# Antibody Fv changes against a Paramecium ubiquitin-like domain-containing protein

Target, the ubiquitin-like domain-containing protein from Paramecium: MFSVLGTFFCLLCGSRKERKLLLLTIQDQNHNTYYIKAKPNMKIEEIKSKCGIESERSSLFLEKTLLEDDAKLKEYEITSDTHLTLLLHEEIEQ

Starting Fv, numbered sequentially along each chain: VH: EVQLVESGGGLVQPGGSLRLSCAASGFNITYVYMHWVRQAPGKGLEWVAGIFEYIDAIYYADSVKGRFTISADTSKNTAYLQMNSLRAEDTAVYYCARGRVSLGGAMDYWGQGTLVTVSS VL: DIQMTQSPSSLSASVGDRVTITCRASQDVRKYLAWYQQKPGKAPKLLISWASRLQSGVPSRFSGSGSGTDFTLTISSLQPEDFATYYCQQSRIQPLTFGQGTKVEIK

All structures and binding effects here came from computation, and none was measured.

1. With heavy-chain p.Phe52Leu, p.Ile55Leu and p.Tyr59Gln, all in CDR-H2, predicted binding suffered relative to the starting design. Phe52 had rested against target Phe61, which Leu52 only grazed. Leu55 kept Phe61 but traded target Lys64 for Thr85, and Gln59 lost the tyrosine's faint contact with Lys64. Thinner cover of Phe61 may have contributed, and the changes were dropped.

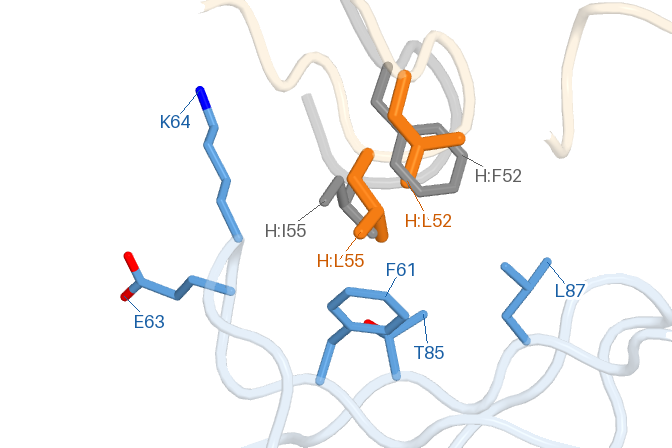
Heavy-chain p.Ile55Leu and p.Phe52Leu near target Phe61, Lys64 and Thr85, with old side chains gray, new ones orange and target residues blue. These views use one predicted model apiece and draw its polar contacts as dashes; the discussion ignores those that don't recur across predictions.

2. When heavy-chain p.Ile55Val and p.Arg100Gln and light-chain p.Tyr32Arg were applied, contact with the target was predicted to strengthen. Val55 still met target Phe61 and Lys64, and position 100 still only brushed Ile92. In CDR-L1, Tyr32 had lain against target Leu66 and Glu68. Arg32 gave up Leu66 but formed a salt bridge with Glu68, while light-chain Arg30 and Arg92 lost theirs to that residue. Arg32 may have been better placed for the acid, though no change was isolated. This candidate became the best design so far.

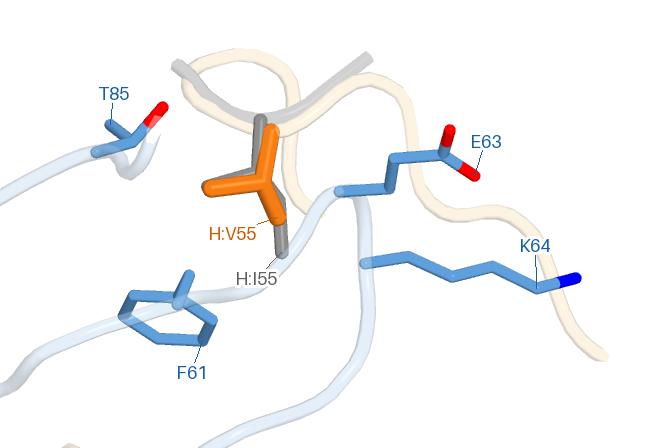
Heavy-chain p.Ile55Val near target Phe61, Glu63, Lys64 and Thr85.

3. Heavy-chain p.Met34Leu and p.Gly105Arg with light-chain p.Arg92Tyr were favorable in the prediction. Position 34 stayed out of contact. In CDR-H3, Arg105 reached target Leu66, which glycine had not, while heavy-chain Val101 left Phe61 and Leu66. In CDR-L3, Tyr92 settled against target Glu68, which Arg92 had scarcely reached. The added packing plausibly helped, and all three changes were carried forward.

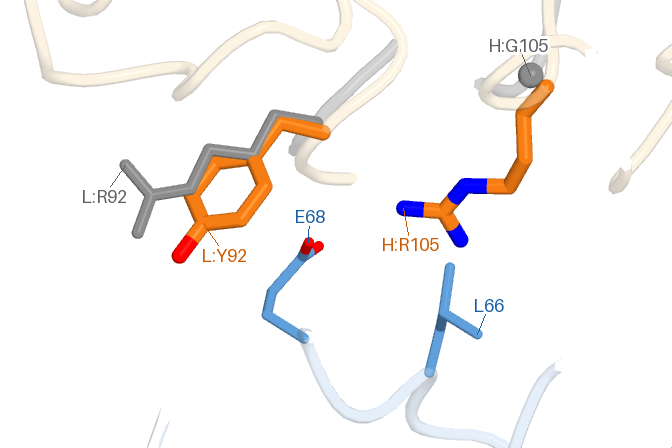
Light-chain p.Arg92Tyr and heavy-chain p.Gly105Arg near target Leu66 and Glu68.

4. Following heavy-chain p.Glu53Leu, the Fv was expected to bind more tightly. Neither side chain at this CDR-H2 position made lasting contact with the target, although nearby Val55 gained target Thr85. The effect was presumably indirect, perhaps through loop shape or removal of a negative charge near an acidic target surface. The change was kept.

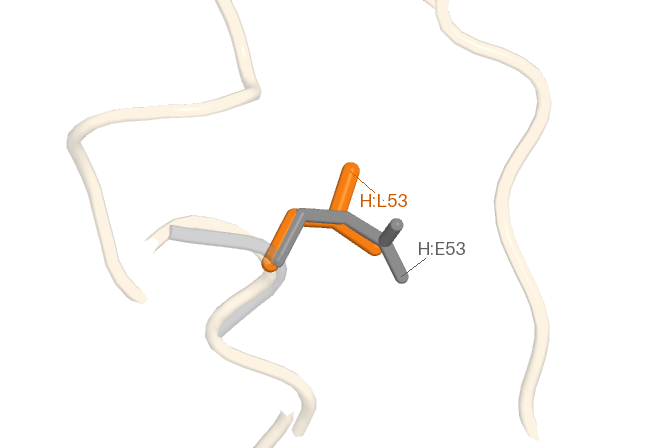
Heavy-chain p.Glu53Leu, with no target residue close enough to draw.

5. With heavy-chain p.Gly26Ser and p.Arg105Phe and light-chain p.Arg53Asn, predicted binding suffered badly. Position 26 still only skimmed target Gln94, and Phe105 kept Leu66 and added Phe61. In CDR-L2, Asn53 lost the arginine's salt bridge to target Glu56. Heavy-chain Val55 also left Thr85, and heavy-chain Tyr59 lost its hydrogen bond to the Lys64 backbone. The extra aromatic contact evidently did not compensate, and the candidate was set aside.

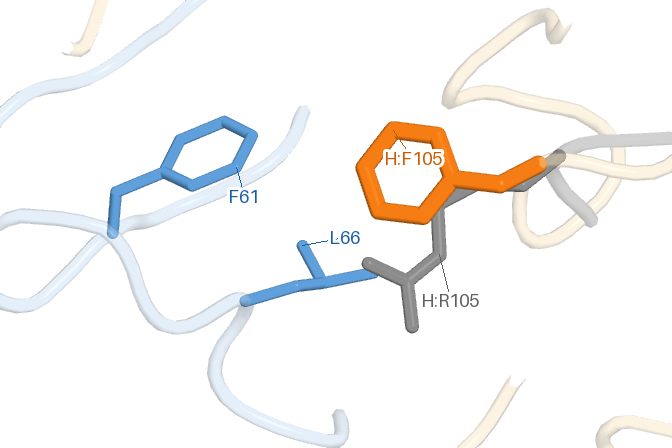
Heavy-chain p.Arg105Phe near target Phe61 and Leu66.

6. When heavy-chain p.Phe52Ser, p.Tyr54Val and p.Ser102Glu were applied, binding was predicted to weaken sharply. Phe52 had covered target Phe61, and Ser102 had met His89. Tyr54 had lain against target Gln29, Thr85, Leu86 and Leu87, hydrogen-bonding to the backbone of Gln29 and Leu86. The candidate could not be placed reliably, so its contacts were unknown, but removing the aromatic rings from CDR-H2 was a plausible cause. It was discarded.

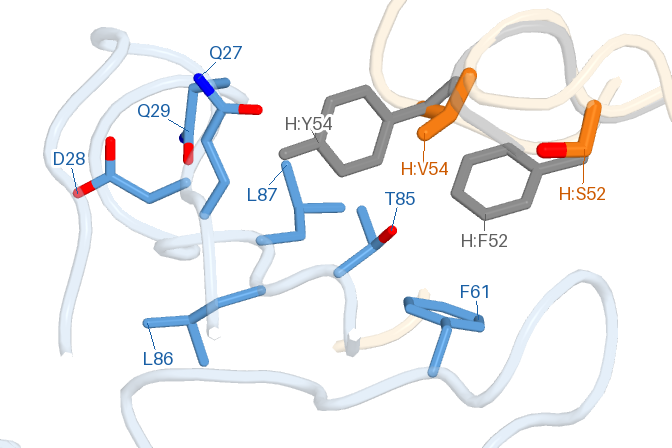
Heavy-chain p.Tyr54Val and p.Phe52Ser, laid onto the earlier design's pose, near target Gln29, Phe61, Leu86 and Leu87.

7. Light-chain p.Arg53Thr had essentially no effect on predicted binding. Arg53 had formed a salt bridge with target Glu56, whereas Thr53 made no stable contact. That ion pair therefore seemed to be worth little, as is common when water competes for the charges, and its loss alone probably did not explain candidate 5. Arg53 stayed.

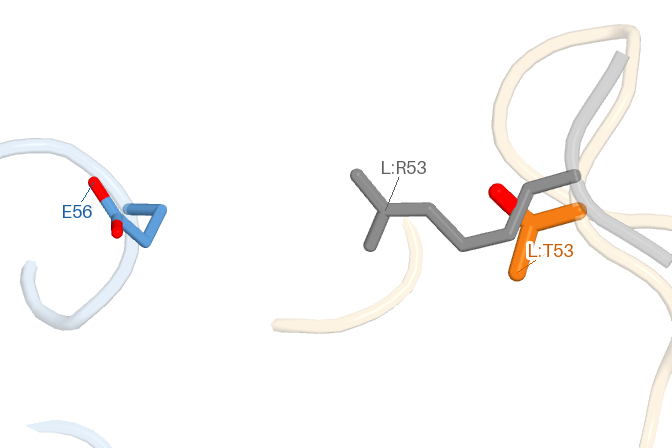
Light-chain p.Arg53Thr near target Glu56.

8. Following heavy-chain p.Val55Ile, p.Val101Lys and p.Ser102Asp, the Fv was expected to bind far less tightly. Ile55 kept target Phe61 and Lys64 but lost Thr85. Lys101 abandoned the valine's contact with Leu87 for a salt bridge to Glu93 and a backbone hydrogen bond with His89. Asp102 only brushed His89, where serine had packed, and came near target Glu56. Charges may have fitted this part of CDR-H3 poorly despite the new polar bonds. None of the changes was kept.

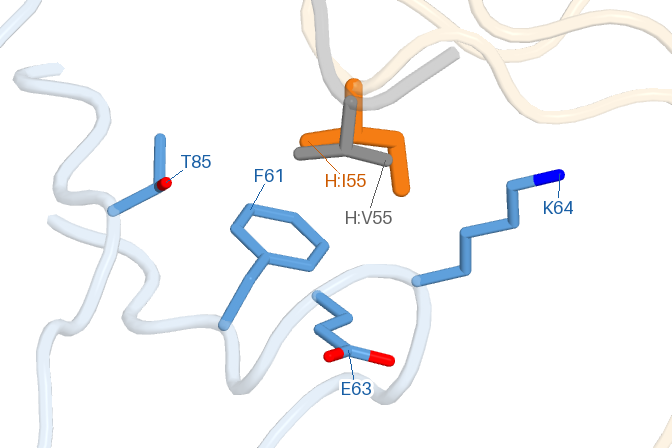
Heavy-chain p.Val55Ile near target Phe61, Glu63, Lys64 and Thr85.

9. With heavy-chain p.Tyr31Leu, p.Tyr54Val and p.Gln100Met, predicted binding fell steeply. In CDR-H1, Tyr31 had spanned target Gln29, Leu87 and Ile92, but Leu31 reached only Ile92. Val54 retained only Leu87 and lost the hydrogen bonds to the target backbone. Met100 fitted more closely against Ile92 and Glu93 than glutamine had, apparently too little to offset the missing tyrosines. The best design so far stood.

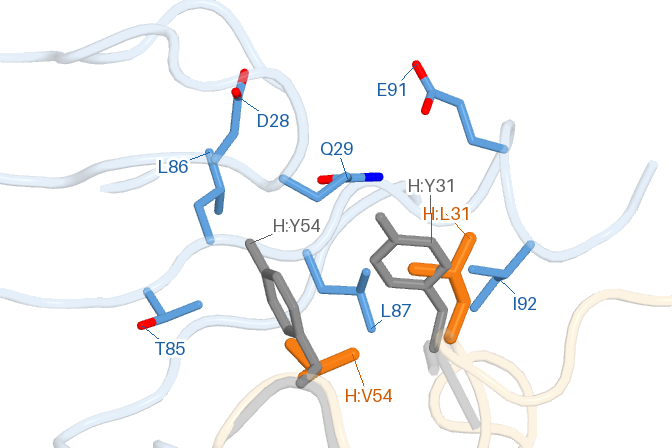
Heavy-chain p.Tyr54Val and p.Tyr31Leu near target Gln29, Leu86, Leu87 and Ile92.

10. When heavy-chain p.Val55Ile and p.Asp56Ser and light-chain p.Arg53His were applied, modelled binding remained about the same. Ile55 again lost target Thr85, Ser56 skimmed Lys64 as aspartate had, and His53 gave up the Glu56 salt bridge. Isoleucine thus appeared tolerable at position 55, which pointed to the CDR-H3 changes as the likelier problem in candidate 8. The changes were not adopted.

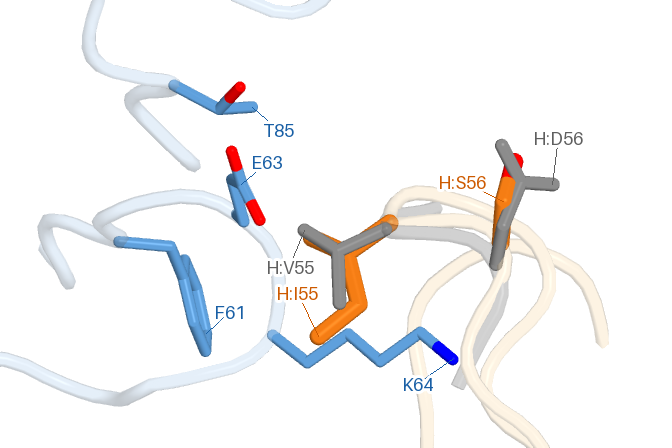
Heavy-chain p.Val55Ile and p.Asp56Ser near target Phe61, Lys64 and Thr85.

11. Heavy-chain p.Val55Ile and p.Arg105Gly with light-chain p.Arg32Tyr, all reversions to starting residues, were strongly unfavorable in the prediction. Ile55 lost target Thr85, and Gly105 lost Leu66. Tyr32 replaced the arginine's salt bridge to Glu68 with a hydrogen bond and no longer met Leu66. Light-chain Arg30 regained its Glu68 salt bridge, but light-chain Tyr92 lost that residue and heavy-chain Tyr59 lost the Lys64 backbone. Given candidate 10, the arginines probably mattered more than Val55. All three residues were retained in the best design so far.

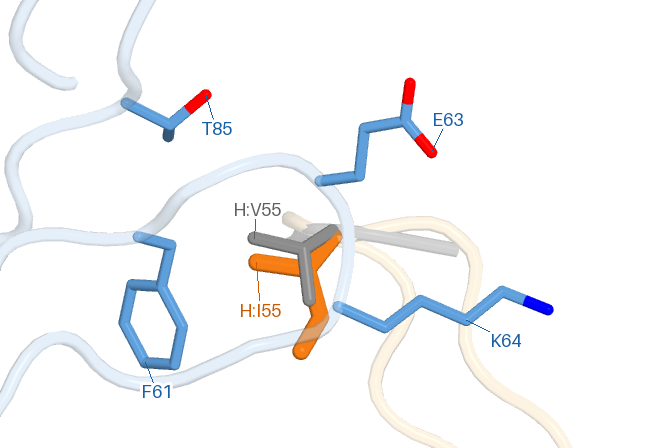
Heavy-chain p.Val55Ile beside target Phe61, Glu63, Lys64 and Thr85.

12. Following heavy-chain p.Phe52Trp and p.Tyr59Phe and light-chain p.Arg30Ser, the Fv was expected to bind much less tightly. No dependable arrangement of the complex emerged. Tryptophan may have crowded target Phe61, Phe59 lacked the hydroxyl for bonding to the Lys64 backbone, and Ser30 could not reproduce the arginine's salt bridge to Asp70. These possibilities could not be separated, and the candidate was dropped.

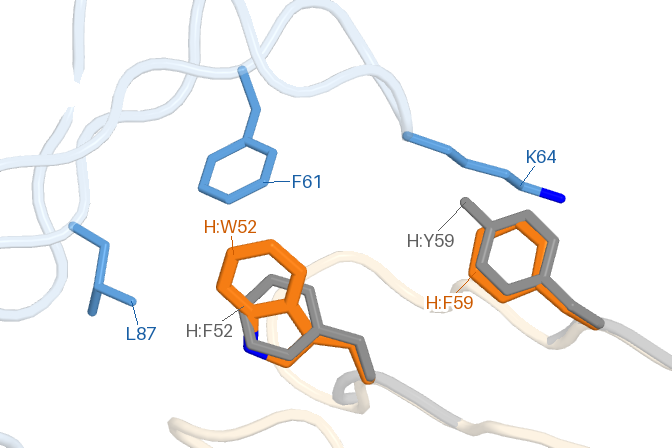
Heavy-chain p.Phe52Trp and p.Tyr59Phe, laid onto the earlier design's pose, near target Phe61, Lys64 and Leu87.

13. With heavy-chain p.Tyr33Met, predicted binding suffered heavily. This CDR-H1 tyrosine had only grazed target Phe61, and methionine made no lasting contact. However, heavy-chain Val55 lost target Thr85 and heavy-chain Val101 lost Leu87. The ring may have braced the neighboring loops, a role its slight direct contact would not reveal. Tyr33 stayed.

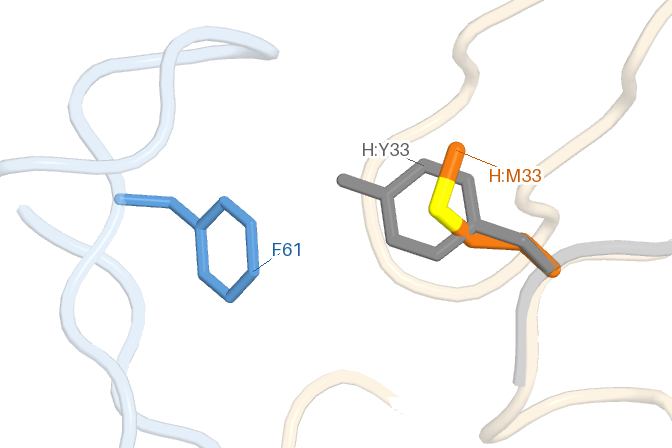
Heavy-chain p.Tyr33Met near target Phe61.

14. When heavy-chain p.Arg105Asp was applied, contact with the target was predicted to weaken. Arg105 had lain against target Leu66, but Asp105 did not engage the target, and heavy-chain Val55 slipped from Thr85. Aspartate lacks arginine's long aliphatic stem, and its charge may also have been unwelcome near the target's acidic residues. Arg105 was kept.

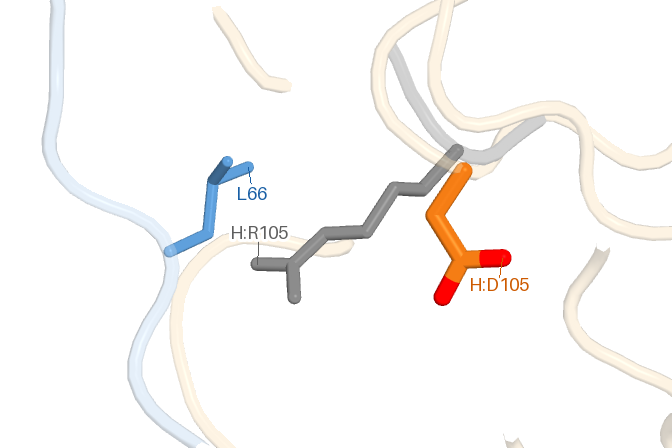
Heavy-chain p.Arg105Asp near target Leu66.

15. Heavy-chain p.Tyr54Val on its own was strongly unfavorable in the prediction. Valine held on to target Leu87 but lost Gln29, Thr85 and Leu86, including the backbone hydrogen bonds. New contacts from heavy-chain Phe52, Val55 and Val101 did not make up for it. The site seemed to need tyrosine's reach, ring and hydroxyl, and this change could account for much of the decline in candidates 6 and 9. It was not kept.

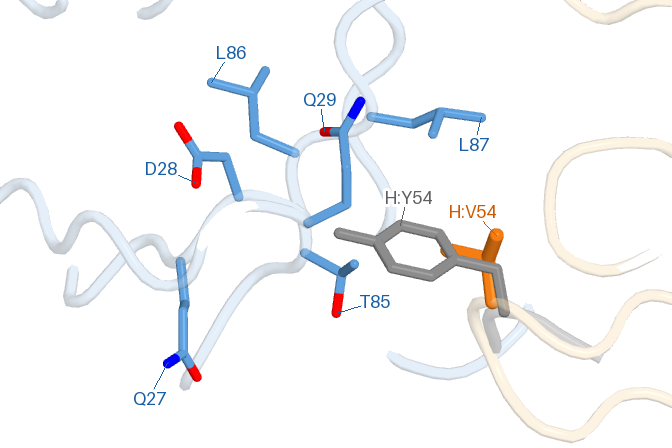
Heavy-chain p.Tyr54Val near target Gln29, Thr85, Leu86 and Leu87.

16. Following heavy-chain p.Val101Leu, the Fv was expected to bind about as tightly as the best design so far. Val101 had rested on target Leu87, whereas Leu101 lay against Ser59, Phe61, Leu66 and His89. Either aliphatic side chain apparently suited this largely nonpolar patch, and wider contact brought no clear predicted gain. Val101 remained.

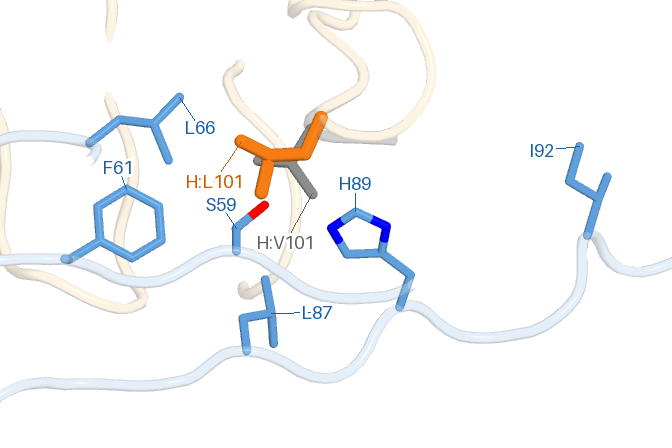
Heavy-chain p.Val101Leu near target Ser59, Phe61, Leu66, Leu87 and His89.

17. With heavy-chain p.Tyr54Ile, p.Val101Gly and p.Ser102Pro, predicted binding dropped sharply. The candidate had no trustworthy placement on the target. Like valine, Ile54 lacked the hydroxyl for bonding to target Gln29 and Leu86. Gly101 removed the side chain that had met Leu87, and Pro102 may have reshaped CDR-H3 beside His89. The changes were discarded.

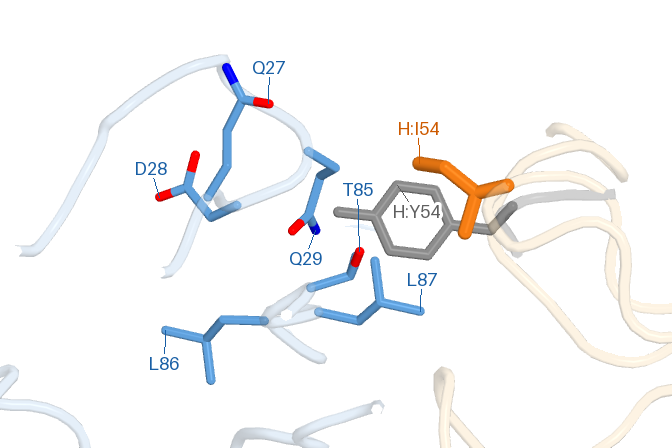
Heavy-chain p.Tyr54Ile near target Gln29, Thr85, Leu86 and Leu87.

18. When heavy-chain p.Arg105Gln and light-chain p.Arg30Trp and p.Arg53Thr were applied, binding was predicted to weaken greatly. Gln105 made only glancing contact with target Leu66. Trp30 lost the arginine's packing against Glu68 and its salt bridge to Asp70, and light-chain Arg32 also packed less against Glu68. Thr53 lost Glu56, but that change had been neutral alone, so the other two were the likelier causes. The candidate was not adopted.

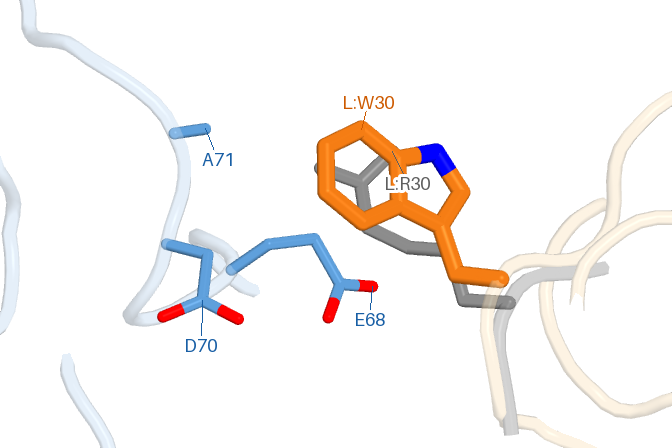
Light-chain p.Arg30Trp near target Glu68, Asp70 and Ala71.

The best design overall was candidate 4, with a confidently modelled interface and far better predicted binding than the start. It carried heavy-chain p.Met34Leu, p.Glu53Leu, p.Ile55Val, p.Arg100Gln and p.Gly105Arg, and light-chain p.Tyr32Arg and p.Arg92Tyr.

Final sequence: VH: EVQLVESGGGLVQPGGSLRLSCAASGFNITYVYLHWVRQAPGKGLEWVAGIFLYVDAIYYADSVKGRFTISADTSKNTAYLQMNSLRAEDTAVYYCARGQVSLGRAMDYWGQGTLVTVSS VL: DIQMTQSPSSLSASVGDRVTITCRASQDVRKRLAWYQQKPGKAPKLLISWASRLQSGVPSRFSGSGSGTDFTLTISSLQPEDFATYYCQQSYIQPLTFGQGTKVEIK

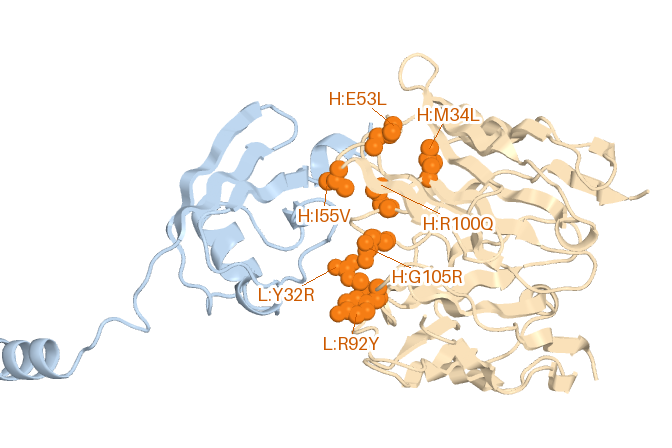
The whole final complex, with the target pale blue, the Fv pale orange and side chains that differ from the start as orange spheres.

The predictions favored aromatic and aliphatic cover of target Phe61 and the Thr85 to Leu87 strand. Heavy-chain Tyr54, which packed there and bonded to the backbone of target Gln29 and Leu86, had the clearest support, along with heavy-chain Tyr33 despite its slight contact. Heavy-chain Tyr31, Phe52 and Tyr59 also lined the interface, but were only changed in combination. Valine or isoleucine suited heavy-chain position 55, valine or leucine suited 101, and leucine was preferred to glutamate at 53.

Around target Leu66, Glu68 and Asp70, the predictions favored long, positive side chains: heavy-chain Arg105 and, on evidence from combined changes, light-chain Arg30 and Arg32, accompanied by light-chain Tyr92. The salt bridge from light-chain Arg53 to target Glu56 appeared dispensable. The substitutions to avoid were aliphatic replacements for heavy-chain Tyr54 or Tyr33, aspartate at heavy-chain 105 and, less certainly, charged residues at heavy-chain 101 and 102.